The target was a nuclear transport factor 2 family protein from Geodermatophilaceae. Its binding site combined largely nonpolar residues from helices and strands with several loops, one polar and another rich in alanine and proline.

Target sequence: MQIPADPTVTVRGALDQQAGEAVWATVATVYAGFLTGDARAVDTVLDGNVTIWNHDHAPLLHGTADLDAVRAGRVDAPATGPAVATLTPREVLVDGVGEVAWCRHLLDVGYADGTTSTARVTDVLRRAGDGWLICHHHEQELPAAGLP

Starting antibody Fv: VH: QVQLVQSGAEVKKPGASVKVSCKASGYISSSYSFSWVRQAPGQGIEWMGWIKLNKDDTNYAQKVQGRVTMTTDRSTSTAYMDLRSLRSDDTAVYYCARSTTRISIFDGYYYYNEVWGQGTTVTVSS VL: DVVMTQSPLSLPVTLGQPASISCRSSQSLLFRNGEDYLNWFQQRPGQSPRRLIYKASNRDSGVPDRFSGSGSGTDFTLKISRVEAEDVGFYYCMQLLHFPYTFGGGTKVEIK

A model of the two together, with the target as the first chain:
Amino acid sequence: MQIPADPTVTVRGALDQQAGEAVWATVATVYAGFLTGDARAVDTVLDGNVTIWNHDHAPLLHGTADLDAVRAGRVDAPATGPAVATLTPREVLVDGVGEVAWCRHLLDVGYADGTTSTARVTDVLRRAGDGWLICHHHEQELPAAGLP
Amino acid sequence: QVQLVQSGAEVKKPGASVKVSCKASGYISSSYSFSWVRQAPGQGIEWMGWIKLNKDDTNYAQKVQGRVTMTTDRSTSTAYMDLRSLRSDDTAVYYCARSTTRISIFDGYYYYNEVWGQGTTVTVSS
Amino acid sequence: DVVMTQSPLSLPVTLGQPASISCRSSQSLLFRNGEDYLNWFQQRPGQSPRRLIYKASNRDSGVPDRFSGSGSGTDFTLKISRVEAEDVGFYYCMQLLHFPYTFGGGTKVEIK
Repeated sequence: MQIPADPTVTVRGALDQQAGEAVWATVATVYAGFLTGDARAVDTVLDGNVTIWNHDHAPLLHGTADLDAVRAGRVDAPATGPAVATLTPREVLVDGVGEVAWCRHLLDVGYADGTTSTARVTDVLRRAGDGWLICHHHEQELPAAGLP
Repeated sequence: QVQLVQSGAEVKKPGASVKVSCKASGYISSSYSFSWVRQAPGQGIEWMGWIKLNKDDTNYAQKVQGRVTMTTDRSTSTAYMDLRSLRSDDTAVYYCARSTTRISIFDGYYYYNEVWGQGTTVTVSS
Repeated sequence: DVVMTQSPLSLPVTLGQPASISCRSSQSLLFRNGEDYLNWFQQRPGQSPRRLIYKASNRDSGVPDRFSGSGSGTDFTLKISRVEAEDVGFYYCMQLLHFPYTFGGGTKVEIK
């Protein structure tokens, strides 16, 4: 089992470094779970009222109910391409104020055939007890190099 | 719905080159790639390479490295495969295939789609 | 490159009878997520290849249930439970785990 390498986490604003790294650790749980075959790992760090924009679904997803509906719908679209081998976050930047943090990073997806793709990821998080929950997620495929 | 239409059959002599075209109709995304494969008479399918549309990014099979160039023309939605220094064992049906790979980690959605062209027969003989 | 070996190369069958095609990979196709990255394709005479089975055992959309795939790791099987006239043609396995993607040499299914 291979866990993503820990990136350098840049923390700004009113959030101290330890808190910013805890925010990142929350997001990183999703990636580690995905790579070990735990498809439900993301559910452990989502707020019940989370909103999600994915690059393959134009409407904004509201809550875990909409997320589950999208998951159920994909059973009719076979997953037939190369295996996902690695998830490599980089350029991690965390800001926060009070009960809210926002985390941005690039995510490099490595496929078993050696090709890669890159997405921009923005997560907004809220404090929940001693930890954090993701209340908004946006991912968007990075445009091809050289585009304006 | 995407369709791939390839150029017509070619007869070539050893040492010549051939350029096969593959035109995509329908919706075009900047995140997909074109793959080229070939099938010699009575033989299995052999992968030749792929090209990503918007990254000028190619990868060629070692057997044809140095003799093949794959290009695209975004204005006409067409991929090209140019094979040089033809030999008799390059006689085959050449297929293009278009593929799209995307993943969403949060919902686990992994999309992969491929569509094949009809094939282009290239005959290399004296 | 990963070598994919199919057996038999030629498979004459009687209509309505079962057919079985074997595919062996020189390297394991079982990935750490528990999935086997092996597909099966059908190529009818004069046509482009059509995917039948993905990830070793999953039928693609629109594929009749007489087609089934099984196996894991290095050894895989495609079965046709009752061969119909439209099933004549070539069948290929293909691996999607190790670059470059490679195909088996094909199995010609023909009616006796």

Residues are numbered sequentially along each chain, and antibody residues carry a VH or VL label. None of these antibodies was made or assayed, so every structure and outcome is a prediction. Each variant was built on the best design so far, its parent.

## VH position 55

We begin in CDR-H2 with VH lysine 55 to phenylalanine. The lysine only grazed target Ala144. The variant scored below the parent and was dropped. It could not be placed reliably on the target, so the cause remained unclear.

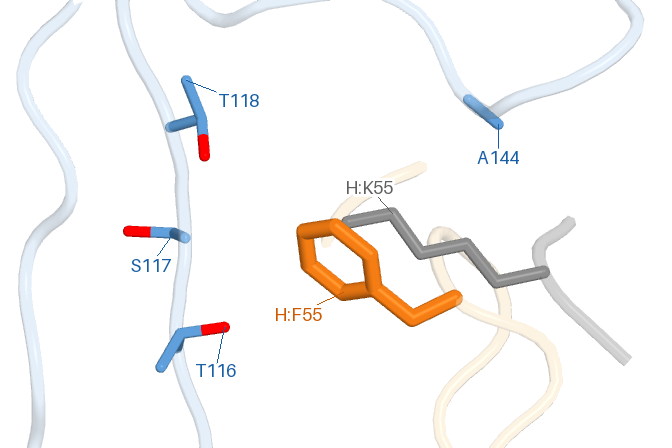
VH lysine 55 (gray) to phenylalanine (orange), overlaid on the parent's pose, with target Thr116, Ser117, Thr118 and Ala144 in blue. Dashes in these pictures mark polar contacts in a single prediction; a bond that most other predictions lack is treated as absent in the text.

## VH positions 102 and 110

In CDR-H3, VH arginine 102 to tyrosine came with VH tyrosine 110 to phenylalanine. The arginine formed a salt bridge with target Asp56. The tyrosine lay against target Ala79, Gly81, Pro82 and Tyr111, hydrogen-bonding to the Pro82 backbone.

The pair came out behind in the prediction and was discarded. No dependable pose emerged. Both changes removed bonding groups, so either might have been responsible.

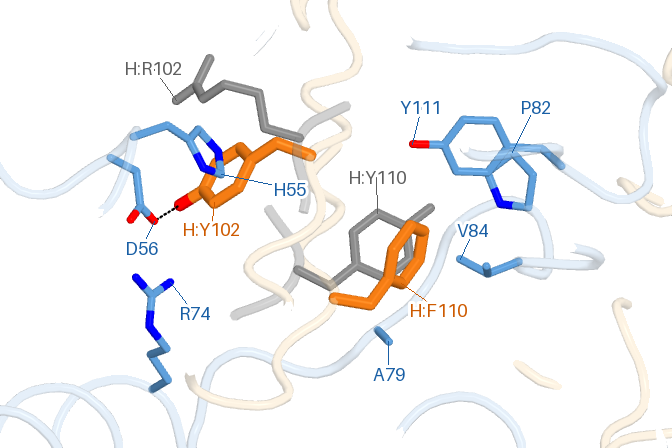
VH arginine 102 to tyrosine and tyrosine 110 to phenylalanine, with target Asp56, Pro82 and Tyr111.

## VL position 101

Next was VL tyrosine 101 to methionine, in CDR-L3. The tyrosine touched target Pro82 and Asp113 and hydrogen-bonded to the latter. The change was expected to enhance affinity, and this variant became the parent.

Methionine kept both contacts without the bond. Elsewhere, VH Tyr110 reached target Val84, while VL Arg32 and VL Asn39 bonded to the backbones of target Gln2 and Thr80, respectively. A flexible side chain may have let the surrounding interface settle.

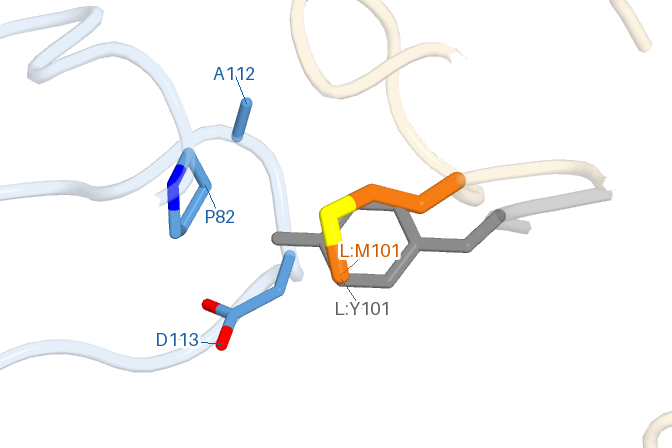
VL tyrosine 101 to methionine, with the parent overlaid on the new pose, beside target Pro82, Ala112 and Asp113.

## VH position 55 again

VH lysine 55 to serine replaced a residue that now brushed target Thr116. This variant was less likely to bind, by the model, and was set aside. Serine found no lasting contact, and VL Arg32 lost target Gln2 and Leu35. Since large and small replacements both fell behind, the lysine's charge may have mattered on this acidic target.

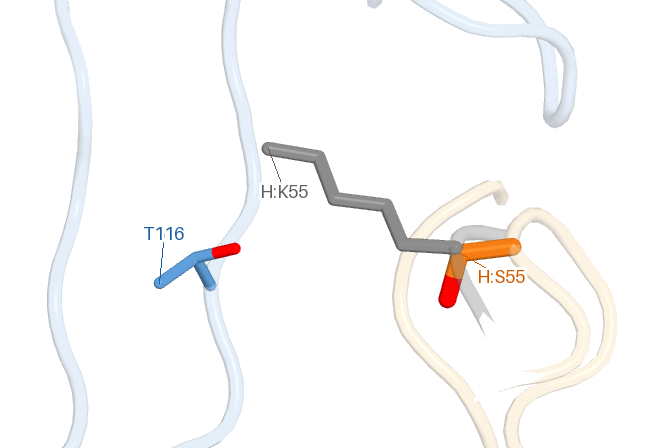
VH lysine 55 to serine, near target Thr116.

## VH position 109

VH tyrosine 109 to phenylalanine removed the hydroxyl from a ring resting on target Arg74 and Ala77. The variant scored about level with the parent and was not kept. Phenylalanine still met Arg74, suggesting that the hydroxyl contributed little.

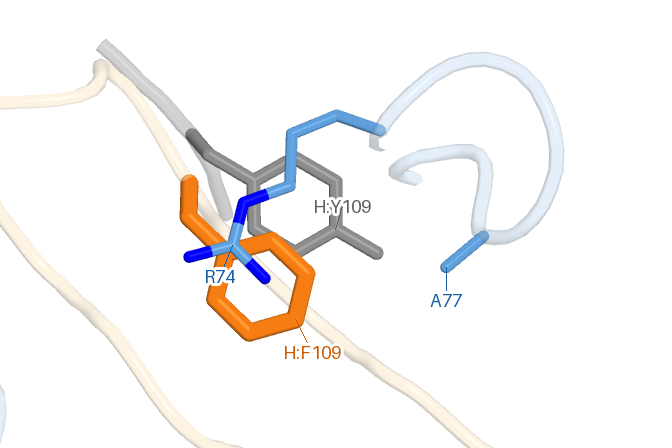
VH tyrosine 109 to phenylalanine, with target Arg74 and Ala77.

## VH position 108

Next door, VH glycine 108 to leucine added a side chain where the binder scarcely reached target Phe34. It came out ahead in the prediction and was carried forward.

Leucine lay against target Phe34, Gly37, Asp38 and Ala39, probably filling unused space beside the aromatic ring. Neighbors shifted too: VH Ile105 gained target Leu107, although VH Phe106 lost target Val42.

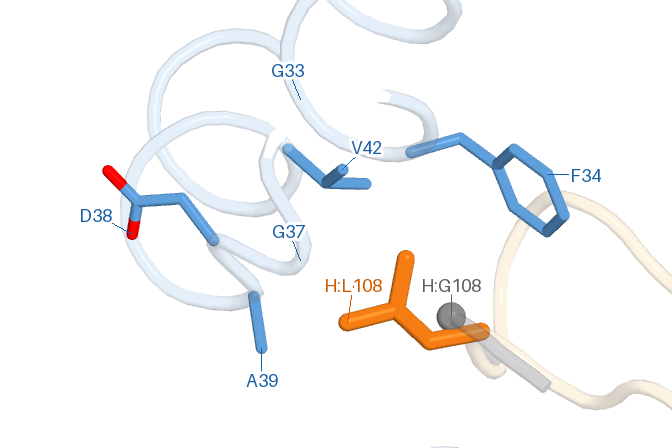
VH glycine 108 to leucine, with target Phe34, Gly37, Asp38 and Ala39.

## VH position 112

VH tyrosine 112 to histidine altered a ring covering target Gly81 and Pro82. The change was expected to reduce affinity, so tyrosine stayed. Histidine touched the same residues, but VL Asn39 lost its bond to target Thr80, and VL Met101 lost target Pro82. The smaller, more polar ring may have supported its neighbors less well.

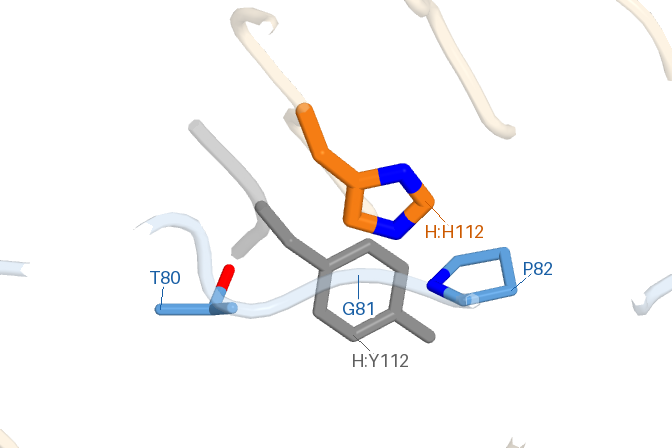
VH tyrosine 112 to histidine, with target Thr80, Gly81 and Pro82.

## VH position 101

VH threonine 101 to isoleucine enlarged a residue leaning on target Tyr111. Predicted binding hardly moved, and the parent stood. Isoleucine made the same contact, apparently finding no use for its extra nonpolar surface.

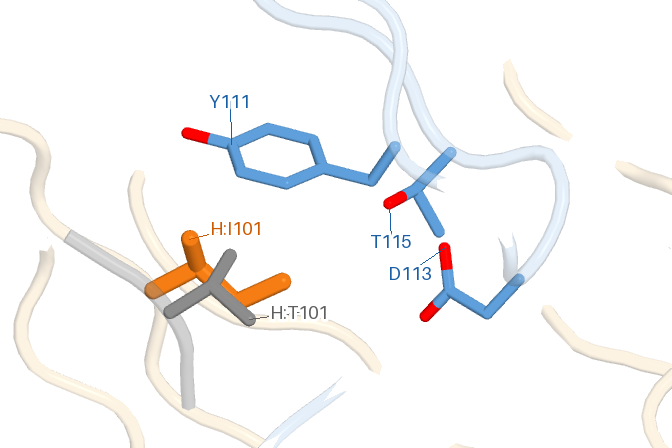
VH threonine 101 to isoleucine, with target Tyr111, Asp113 and Thr115.

## VH position 52

Back in CDR-H2 came VH lysine 52 to arginine. The lysine hydrogen-bonded to the backbone of target Thr116. The prediction was roughly a tie, and lysine remained. Arginine made the same bond, suggesting that either donor served, though VH Asp107 lost its bond to target Asn54.

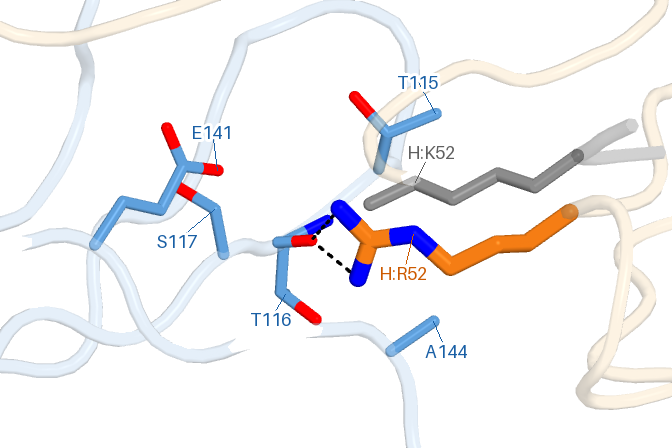
VH lysine 52 to arginine, with target Thr115, Thr116 and Ser117.

## VH position 57 and VL position 37

This variant joined VH aspartate 57 to valine with VL tyrosine 37 to leucine. The aspartate had no stable target partner, while the tyrosine covered target Pro82 and Ala83. The pair scored below the parent and was dropped.

Valine found no partner either, and leucine held only Ala83. VH Tyr110 also lost its bond to target Pro82 and its contact with target Tyr111. Looser packing around the proline was a plausible cause, but neither change was tried alone.

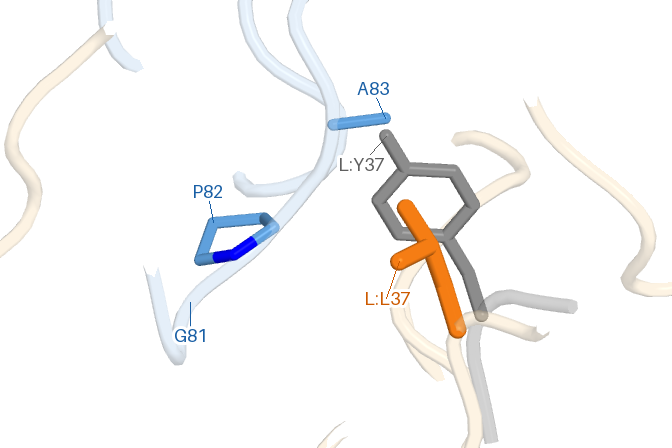
VL tyrosine 37 to leucine, with target Gly81, Pro82 and Ala83.

## VH position 107

VH aspartate 107 to glutamate lengthened an acid that hydrogen-bonded to target Asn54, touched Val70 and formed a salt bridge with Arg74. Expected affinity was about unchanged, so the parent was retained. Glutamate preserved those interactions and reached target Leu61 and Leu67, but it also approached target Asp56. Repulsion may have offset the added packing.

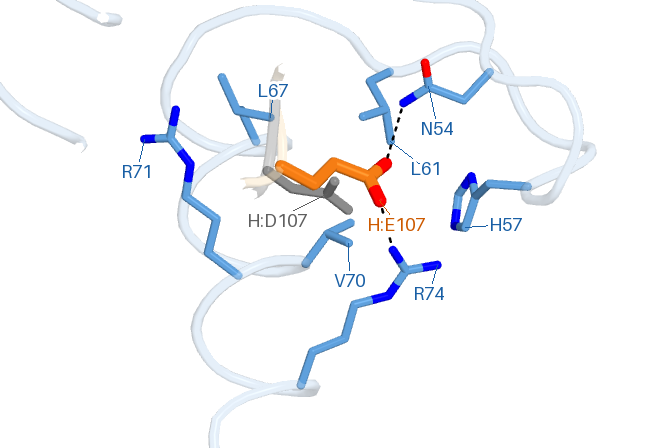
VH aspartate 107 to glutamate, with target Asn54, Leu61, Leu67, Val70 and Arg74.

## VH position 110 alone

Then came VH tyrosine 110 to threonine. The tyrosine spanned target Ala79, Gly81, Pro82, Val84 and Tyr111 and bonded to the Pro82 backbone. The variant came out far behind in the prediction and was discarded. Threonine only skimmed this surface, and several VL contacts disappeared. It was probably too short to replace the ring or its bond.

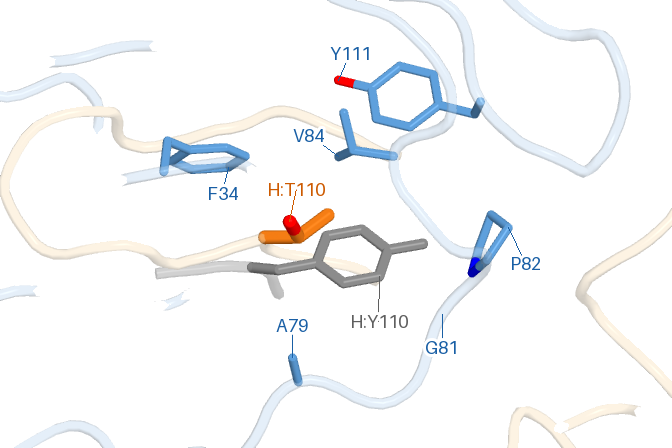
VH tyrosine 110 to threonine, with target Phe34, Ala79, Pro82, Val84 and Tyr111.

## VH positions 104 and 112

VH serine 104 to aspartate accompanied VH tyrosine 112 to phenylalanine. The serine hydrogen-bonded to target Asn54, and the tyrosine sat on target Gly81 and Pro82. The variant scored about even with the parent and was not adopted.

Phenylalanine kept the ring contacts. Aspartate bonded instead to the backbone of target His55, close to the negative charges of target Asp56 and Glu139. Gains and costs may have canceled.

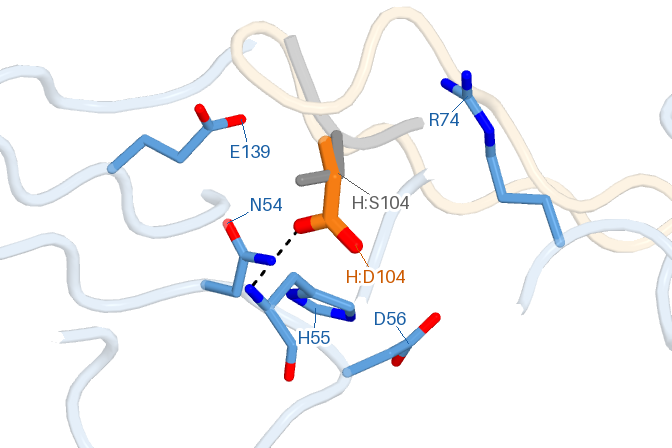
VH serine 104 to aspartate, with target Asn54, His55, Asp56 and Glu139.

## VH position 109 and VL position 37

VH tyrosine 109 to lysine was paired with VL tyrosine 37 to proline. The first ring touched target Arg74, the second target Pro82 and Ala83. This variant was far less likely to bind, by the model, and was abandoned.

Its position on the target was uncertain. Lysine might have repelled Arg74, or proline might have distorted CDR-L1, but their effects could not be separated.

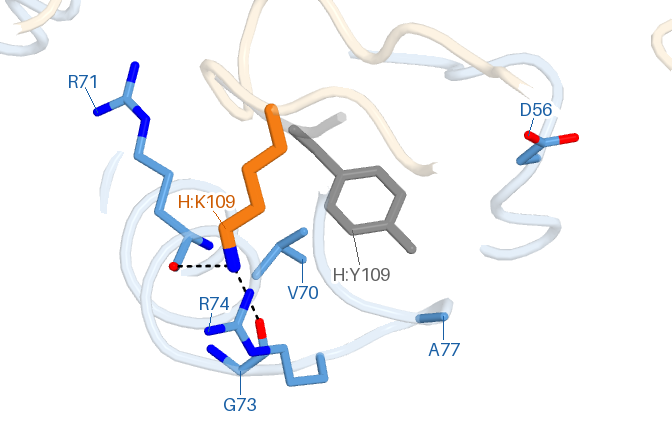
VH tyrosine 109 to lysine, with target Arg71, Arg74 and Ala77.

## VH position 107 and VL position 32

VH aspartate 107 to glutamate returned alongside VL arginine 32 to isoleucine. The aspartate engaged target Asn54, Val70 and Arg74, while the arginine rested on target Leu35. The pair was expected to enhance affinity and was kept.

Glutamate repeated its earlier contacts, and isoleucine met target Met1, Leu35 and Thr36, although VH Arg102 lost its salt bridge to target Asp56. Because glutamate alone had been neutral, the gain probably came from isoleucine suiting this largely nonpolar patch, by itself or together with glutamate.

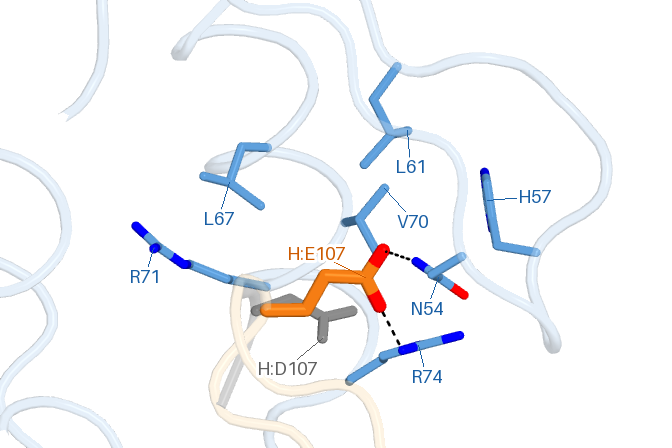
VH aspartate 107 to glutamate, beside target Asn54, Leu61, Leu67, Val70 and Arg74.

## What the predictions favor

That variant was the best overall and scored far above the start, with a confidently predicted interface. It carried VH Glu107, VH Leu108, VL Ile32 and VL Met101.

Its sequence: VH: QVQLVQSGAEVKKPGASVKVSCKASGYISSSYSFSWVRQAPGQGIEWMGWIKLNKDDTNYAQKVQGRVTMTTDRSTSTAYMDLRSLRSDDTAVYYCARSTTRISIFELYYYYNEVWGQGTTVTVSS VL: DVVMTQSPLSLPVTLGQPASISCRSSQSLLFINGEDYLNWFQQRPGQSPRRLIYKASNRDSGVPDRFSGSGSGTDFTLKISRVEAEDVGFYYCMQLLHFPMTFGGGTKVEIK

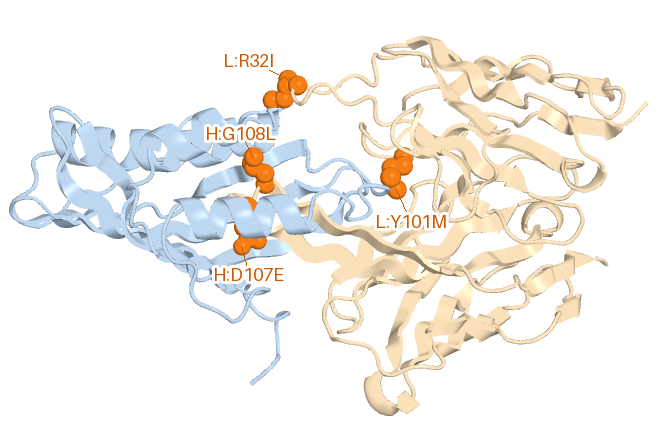
The whole final complex, with the target pale blue, the binder pale orange and side chains differing from the start as orange spheres.

CDR-H3 carried much of the modelled interface. VH Ile103, Ile105 and Phe106, never varied, covered nonpolar target residues including Val30, Phe34 and Leu87. Around them, the predictions favored nonpolar side chains: leucine at VH 108, flexible methionine at VL 101 and probably isoleucine at VL 32. Either acid served at VH 107, either lysine or arginine at VH 52, and either tyrosine or phenylalanine at VH 109.

Around target Pro82, the predictions favored large aromatic rings: tyrosine at VH 110 especially, tyrosine or perhaps phenylalanine at VH 112 and, judging only from paired changes, tyrosine at VL 37. They argued against shrinking those rings, against replacing VH Lys55 despite its slight contact and, more tentatively, against a positive charge beside target Arg74.